A nanobody against an Actinomycetaceae single-stranded DNA-binding protein

A tryptophan on a strand of the target offers its broad indole ring to the binder, with an isoleucine and a phenylalanine nearby. Arginines, prolines and a loop bearing asparagine and tyrosine extend the site. The target is a single-stranded DNA-binding protein from Actinomycetaceae, possibly one domain of it, and the binder is a 123-residue nanobody. All structures and binding outcomes here are computed predictions, not measurements.

Target sequence: MSANMTVTLRGRIGTDVKEIRTATGRTTTRFRLATPRWRINDRGEFDEQEPQWYTIRAWDKLAHNMSTSFAKGHPIVLTGRPSVNAWKDAAGEVKSELVIVAHSAGHDLNYGWSHFDRPKESRPEGEAERDDGGTGNLQIRTSRDDGGDAVTADAPAPQMVTAAV

Starting nanobody: QVQLVETGGGLVQAGGSLRLSCVASGGFSSIILVGWFRQAPGKERDFVAGINLDDDQLYYQDSVKGRFTISRDNAKNTVYLQMNSLKPEDTAVYYCKALVPVPGDYDKRPDVWGRGTLVTVSS

This is the structural model for those sequences.
Amino acid sequence: MSANMTVTLRGRIGTDVKEIRTATGRTTTRFRLATPRWRINDRGEFDEQEPQWYTIRAWDKLAHNMSTSFAKGHPIVLTGRPSVNAWKDAAGEVKSELVIVAHSAGHDLNYGWSHFDRPKESRPEGEAERDDGGTGNLQIRTSRDDGGDAVTADAPAPQMVTAAV
Amino acid sequence: QVQLVETGGGLVQAGGSLRLSCVASGGFSSIILVGWFRQAPGKERDFVAGINLDDDQLYYQDSVKGRFTISRDNAKNTVYLQMNSLKPEDTAVYYCKALVPVPGDYDKRPDVWGRGTLVTVSS
Repeated sequence: MSANMTVTLRGRIGTDVKEIRTATGRTTTRFRLATPRWRINDRGEFDEQEPQWYTIRAWDKLAHNMSTSFAKGHPIVLTGRPSVNAWKDAAGEVKSELVIVAHSAGHDLNYGWSHFDRPKESRPEGEAERDDGGTGNLQIRTSRDDGGDAVTADAPAPQMVTAAV
Repeated sequence: QVQLVETGGGLVQAGGSLRLSCVASGGFSSIILVGWFRQAPGKERDFVAGINLDDDQLYYQDSVKGRFTISRDNAKNTVYLQMNSLKPEDTAVYYCKALVPVPGDYDKRPDVWGRGTLVTVSS
């Protein structure tokens, strides 16, 4: 399909960025992104136009990392693909929504700064220490207090109707 | 904090040309709009030309269309106003103005003004 395009969006997060688990255990998040639009009017005034709003969806590790890193009001930049979801509303009408499924995202550093942390599960998952329940060391150990959860191997139950993917 | 400095003003005879520069420091990449304005003695500031730095949309006051050209050079953090076919009526202090988001408050947009540069067009 000729709509294999990737878009880059810059804007401000307009809603909470919450991590949600689906019925199949897959992690996702959905939030709204306002992209500002500005013009100079016929009088030379700098006019704010109504922002362009996008619905952003992310999955799995990216969704978790967004929920940990982003908050309402944060300026971000992301890349993703447009996807059209369709459904029937309560009146039986077919409705659709354009969703940008994010591939990558970060804070827009024109507006502030960020701090990067390495995720805990940088260790191989699945071979998590069988003894990762407690601390290994005497008073402060925590060498076993993270990681090691088996990876959920089940495919998610996608509900997407996409025009471009 | 973004600061703007205009340069390139001076005295020129009618029919002549000048190029004004608006040099931004402290955050050129965050600027959304730049406009040139001018103020003749005893008059209000009037819009001259503008550029949207996100999409390169250009804006011109009717009285300068065809004579003035606005452009940008990102490597130098600069927006230019090339003024050709100058007339005595173009005599004014020229100011650049930028729309700059406030760090930490994306919704606020203070207008940032330069100090101005004088253009005098003699007849």

Numbering runs sequentially along each chain, without an antibody scheme. Initially, binder I32, L33, F47, Y59, K97 and L99 cover the target patch around W38, I40 and F46. In CDR3, binder Y106 lies against target R12, P36, P75 and Y111, while binder D107 forms a salt bridge with that arginine. Each variant is made from the incumbent, the best design so far.

1. The variant with L to I at position 99 and Y to F at position 106 is classed as neutral for predicted affinity, so the starting design stays. Binder I99 still meets target W38 and F46, and binder F106 keeps the tyrosine's partners while adding target G11. The tyrosine hydroxyl therefore seems dispensable here.

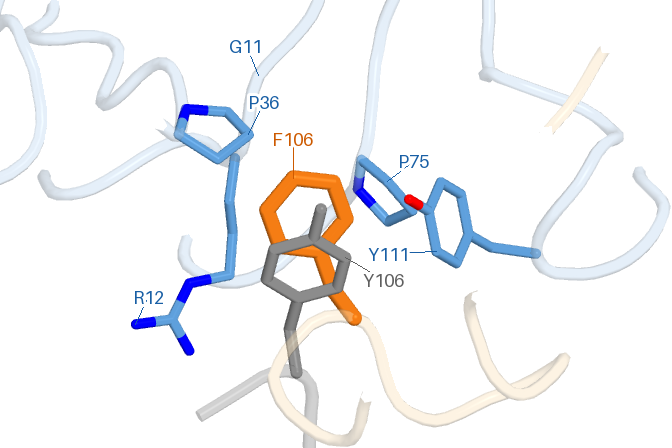
Y to F at position 106 beside target R12, P36, P75 and Y111, with the old side chain gray, the new orange and target residues blue. Here and below, any dashes link polar atoms that lie close in one sampled model; the description keeps to bonds found in a majority of the models.

2. Incorporating L to T at position 33 and K to L at position 97 is predicted to reduce affinity greatly. In the incumbent, both residues touch target F46, and the leucine also reaches W38 and I40. The variant cannot be placed reliably, so a loss of hydrophobic coverage is only a conjecture.

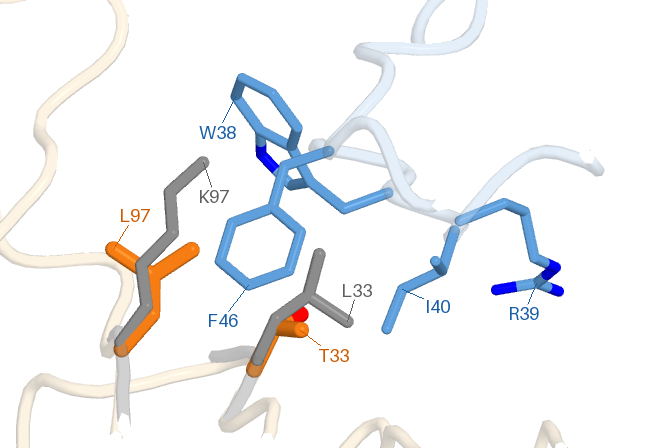
L to T at position 33 and K to L at position 97, overlaid on the earlier pose near target W38, I40 and F46.

3. Here I to V at position 31 and D to E at position 111 raise predicted binding, and both are carried forward. Position 31 makes no lasting contact before or after. Binder E111 rests against target F46, which the shorter aspartate only grazed, so its extra methylene may supply useful reach, although neither edit is tested alone. Binder S30 also gains a hydrogen bond to target N110, while binder L33 and F37 reach target R39 and F46, respectively.

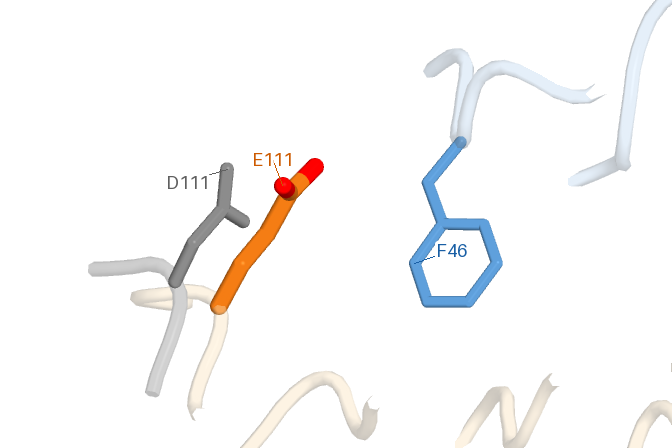
D to E at position 111 beside target F46.

4. With G to V at position 35 and Y to W at position 106, the modelled complex is far less tight than the incumbent's. Binder V35 reaches target I40 and F46, and binder W106 retains the tyrosine's partners. However, the contacts just gained by binder S30, L33 and F37 disappear, suggesting that added bulk disturbs the surrounding fit.

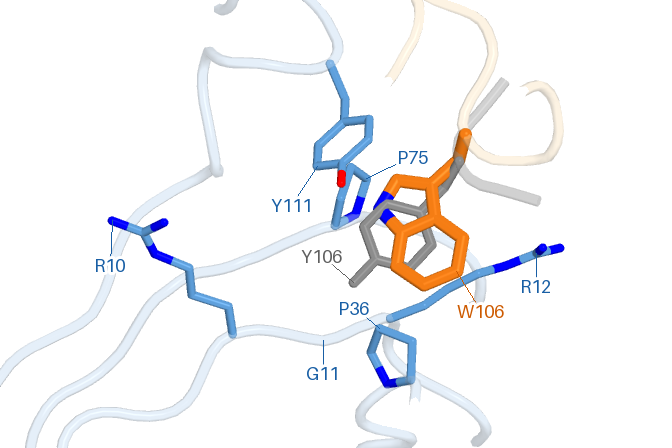
Y to W at position 106 among target R12, P36, P75 and Y111.

5. With Y to W at position 59 and G to M at position 104, affinity is estimated to be lower than the incumbent's. Binder W59 keeps target R39 and I40 and adds a hydrogen bond to the latter's backbone. Binder M104 touches target W113 but loses glycine's backbone hydrogen bond to target Y111, perhaps because that loop geometry needs glycine's flexibility.

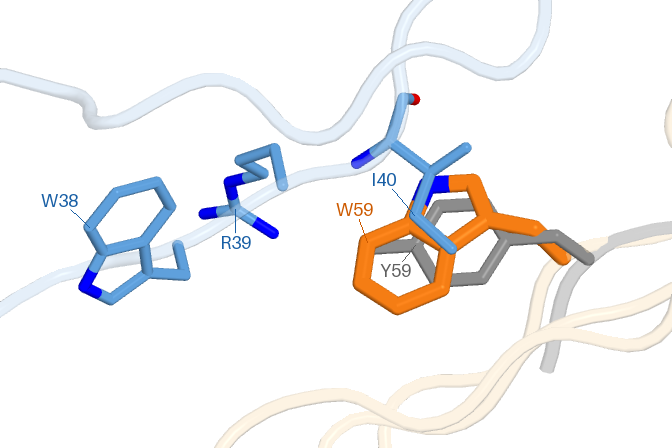
Y to W at position 59 beside target W38, R39 and I40.

6. The variant with Y to L at position 59 and Y to F at position 106 is classed as strongly reducing predicted affinity. Binder L59 holds target I40 but loses R39, whereas binder F106 keeps its neighbours. Since phenylalanine is tolerated in variant 1, suspicion falls on the missing ring at position 59.

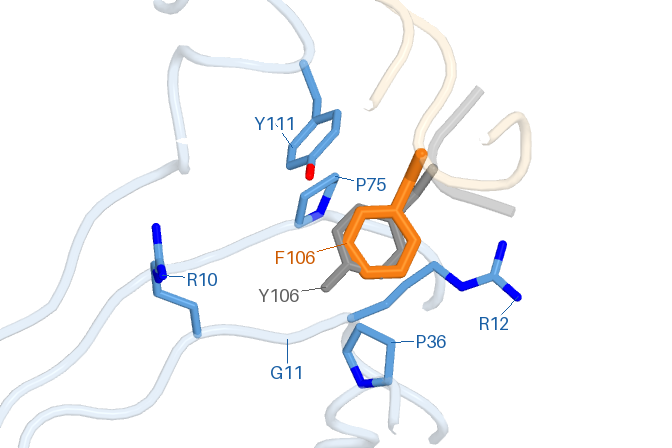
Y to F at position 106 among target R12, P36, P75 and Y111.

7. Incorporating L to Y at position 33, V to W at position 34, N to V at position 52 and Q to V at position 57 is expected to reduce affinity sharply. The binder shifts, and its Y33 bonds to the backbone of target G44 while giving up W38, R39 and F46. Binder V52 cannot make asparagine's hydrogen bond to the target W38 backbone. The other new side chains find no stable partner.

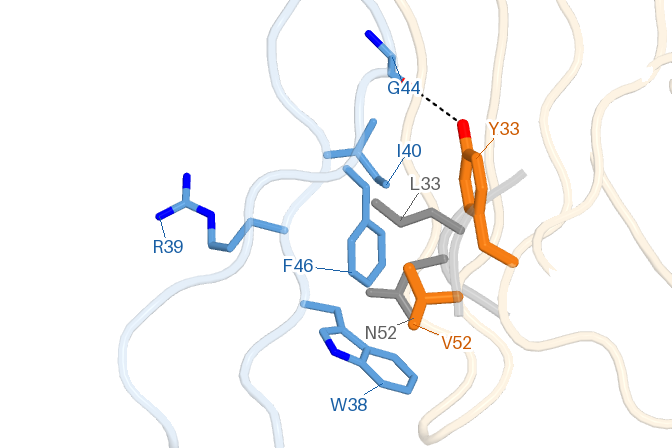
L to Y at position 33 and N to V at position 52 near target W38, I40 and G44.

8. Here I to T at position 32, L to Y at position 33, Y to A at position 59 and Y to L at position 106 greatly lower predicted binding. The original residues cover much of the site, including target P36, W38, I40 and Y111. No dependable arrangement emerges, so the loss cannot be traced to particular contacts.

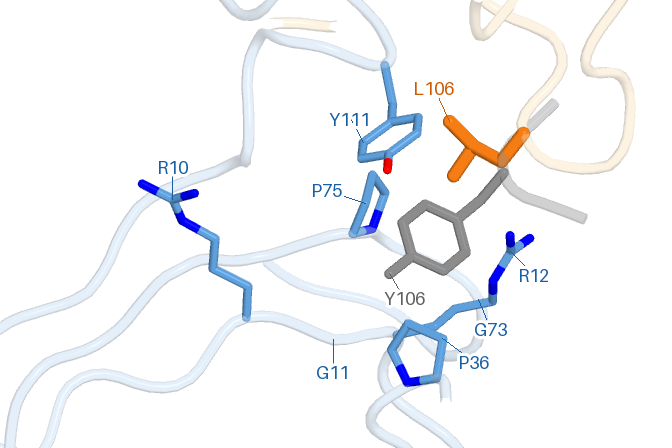
Y to L at position 106 with target R12, P36, P75 and Y111.

9. With D to T at position 54 and Y to N at position 59, the complex is predicted to hold far less tightly than the incumbent's. Binder T54 lacks the charge that paired aspartate with target R10. Binder N59, like leucine before it, keeps target I40 but loses R39. Either loss could matter.

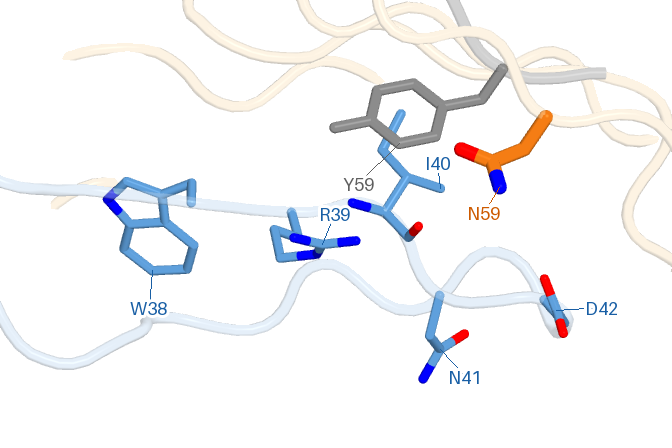
Y to N at position 59 beside target R39 and I40.

10. For S to G at position 29, Y to F at positions 59 and 106, and R to Y at position 109, estimated affinity falls below the incumbent's. Position 29 remains marginal, and binder F59 preserves its packing. Binder F106 now loses target P36, while binder Y109 keeps target W38 but forfeits arginine's packing and hydrogen bond with target Y111. A loosened CDR3 is a plausible cause.

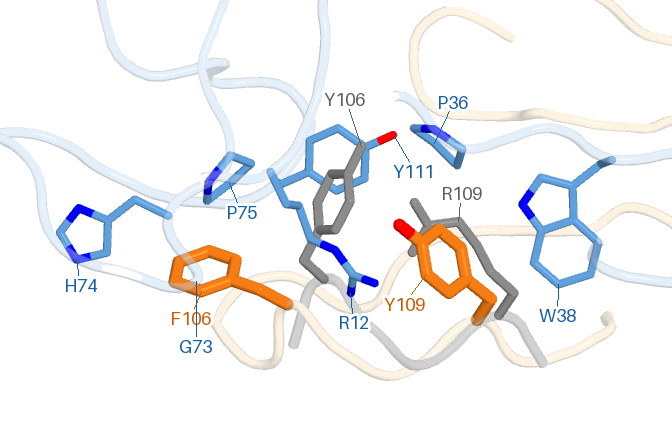
Y to F at position 106 and R to Y at position 109 near target R12, W38, P75 and Y111.

11. The combination of L to F at position 33, L to W at position 99, P to A at position 101 and V to I at position 102 is classed as strongly reducing computed affinity. Both leucines originally meet target W38 and F46, while positions 101 and 102 lie by target Y111. Larger rings might crowd the hydrophobic patch, but the variant's placement is too uncertain to tell.

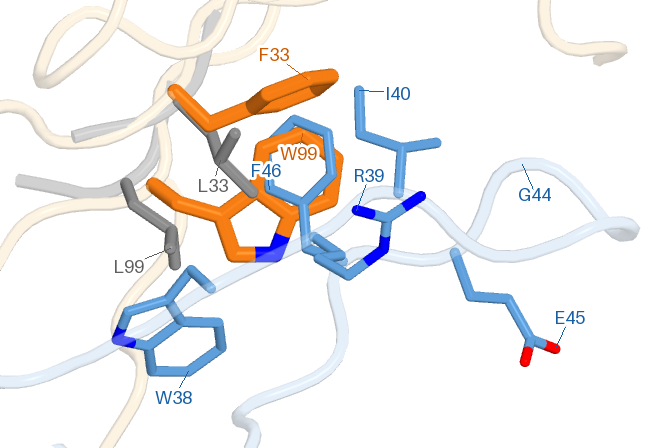
L to F at position 33 and L to W at position 99, overlaid on the earlier pose near target W38 and F46.

12. Incorporating I to T at position 51, L to M at position 99, P to V at position 103 and Y to W at position 106 is predicted to cut affinity steeply. Positions 51 and 103 stay peripheral, and binder M99 keeps leucine's partners. Binder W106 loses target G11, R12 and P36, and binder R109 releases target Y111, again suggesting that tryptophan fits awkwardly.

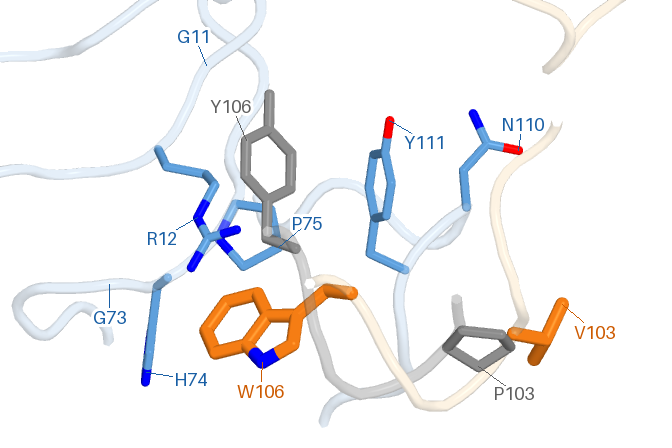
Y to W at position 106 and P to V at position 103 near target R12, P75, N110 and Y111.

13. Here L to A at position 33, Q to G at position 57, Y to P at position 106 and R to K at position 109 lower modelled binding severely. The binder moves, with its A33 retaining only target I40 and its P106 merely brushing target N110. Binder K109 loses arginine's contacts, and position 57 still has none. Shorter side chains apparently leave both patches poorly covered.

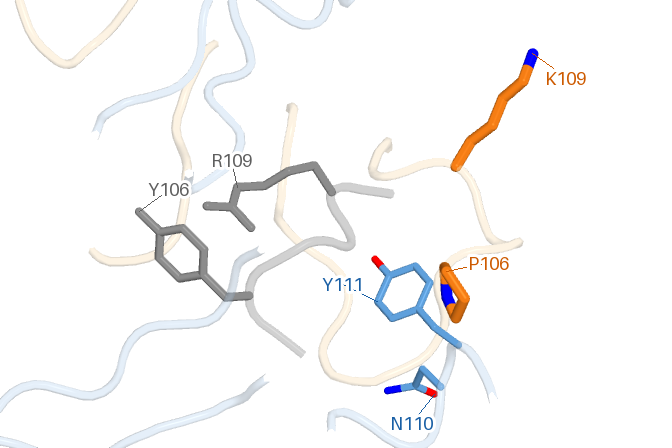
Y to P at position 106 and R to K at position 109 near target N110 and Y111, with the old binder overlaid on the new pose.

14. With I to F at position 32, L to V at position 33, P to L at position 103 and D to E at position 107, the predicted complex is much weaker than the incumbent's. Binder F32 keeps its partners, L103 now rests on target Y111, and binder E107 preserves the salt bridge. Binder V33 loses target R39, and binder Y106 loses target G11 and P36. These modest changes do not readily explain so large a drop.

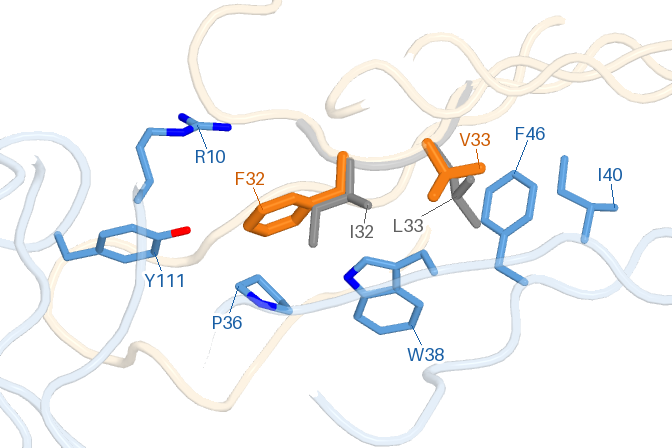
L to V at position 33 and I to F at position 32 near target P36, W38, I40 and F46, with the old binder overlaid on the new pose.

15. With S to D at position 30, I to F at position 32, G to D at position 35 and G to H at position 104, affinity is estimated to be far below the incumbent's. Beforehand, binder S30 and G104 hydrogen-bond to target N110 and Y111, respectively. A carboxylate at position 35, near target F46, could be costly to bury, but no trustworthy pose is available to check this.

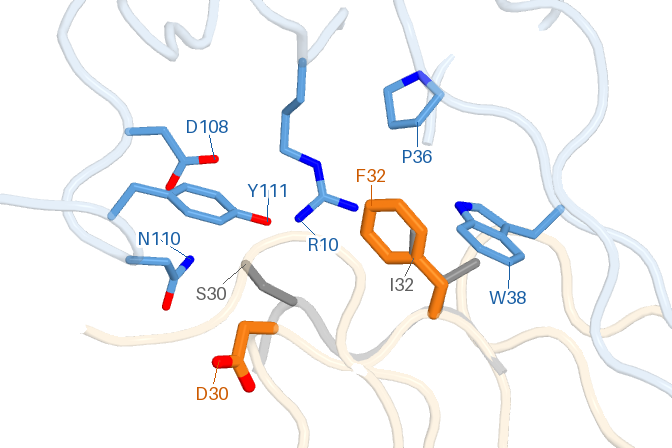
S to D at position 30 and I to F at position 32, overlaid on the earlier pose near target P36, W38 and N110.

16. The variant with S to F at position 29, S to R at position 30, V to L at position 31 and P to A at position 101 is classed as enhancing predicted affinity and becomes the incumbent. Binder F29 lies against target N110 and Y111, where serine only skimmed N110, and binder G104 switches its backbone bond from target Y111 to N110. Binder L31 has no regular partner, and A101 largely withdraws from target Y111. Binder R30 gives up serine's hydrogen bond and approaches the like-charged target R10. The new aromatic packing may outweigh these costs, though no edit is isolated.

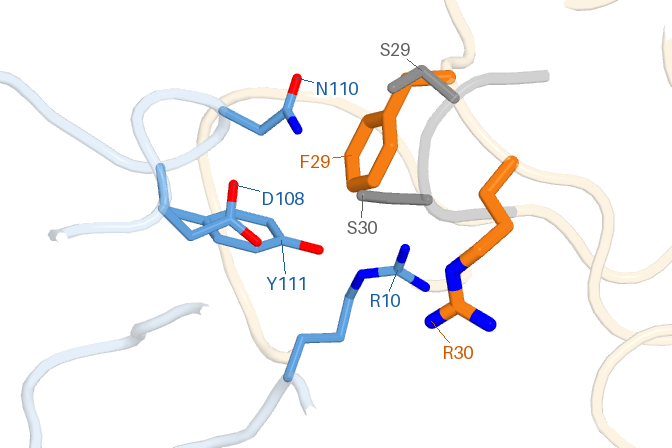
S to R at position 30 and S to F at position 29 near target R10, N110 and Y111.

17. Incorporating F to S at position 29, L to A at position 33, D to T at position 107 and R to K at position 109 is expected to reduce affinity greatly. Binder S29 surrenders the ring's packing, A33 retains only target F46, and binder T107 loses the salt bridge to target R12. Binder K109 keeps target W38 but not P36. A restored salt bridge between binder D54 and target R10 evidently does not compensate.

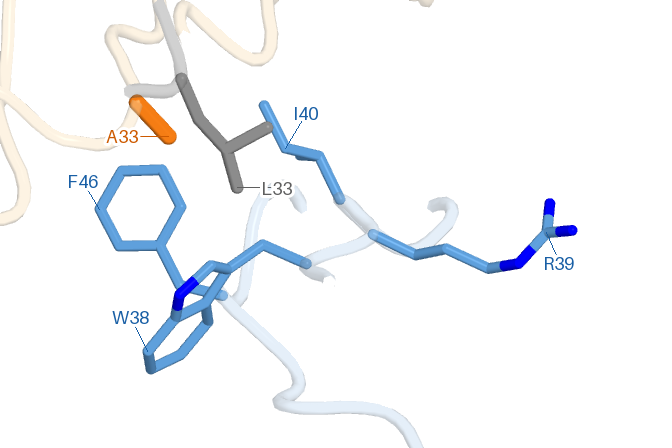
L to A at position 33 beside target W38, I40 and F46.

The best design overall is variant 16, which carries F29, R30, L31 and A101 together with E111 from variant 3. It is predicted to bind far better than the starting nanobody, with moderate confidence in the modelled interface.

Final nanobody: QVQLVETGGGLVQAGGSLRLSCVASGGFFRLILVGWFRQAPGKERDFVAGINLDDDQLYYQDSVKGRFTISRDNAKNTVYLQMNSLKPEDTAVYYCKALVAVPGDYDKRPEVWGRGTLVTVSS

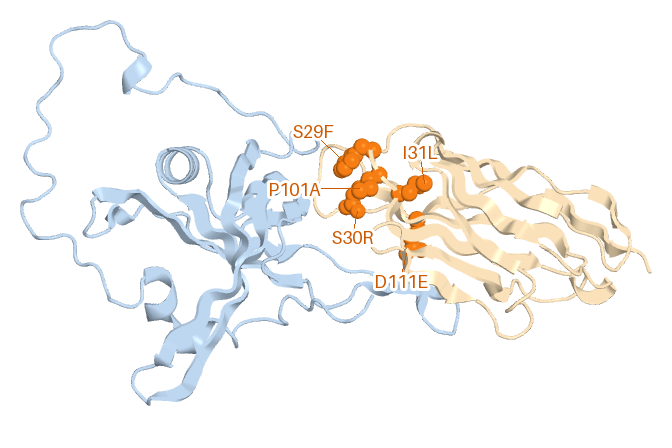
The final complex, with the target pale blue, the binder pale orange and side chains that differ from the start as orange spheres.

The predictions favor medium-sized aliphatic residues at binder positions 32, 33 and 99 over the patch formed by target W38, I40 and F46, with the long chains of binder K97 and E111 against that phenylalanine. They favor tyrosine at position 59 along target R39 and I40, and asparagine at position 52 to bond with the target W38 backbone. Across the rest of the site, they favor tyrosine or phenylalanine at position 106, aspartate at 107 opposite target R12, arginine at 109, and both glycine at 104 and phenylalanine at 29 beside target N110 and Y111.

Because edits always come in groups, these preferences remain inferences. With that caution, the predictions argue against replacing binder L33, removing the ring at position 59, enlarging the glycines at positions 35 and 104, or placing tryptophan or a nonaromatic residue at position 106.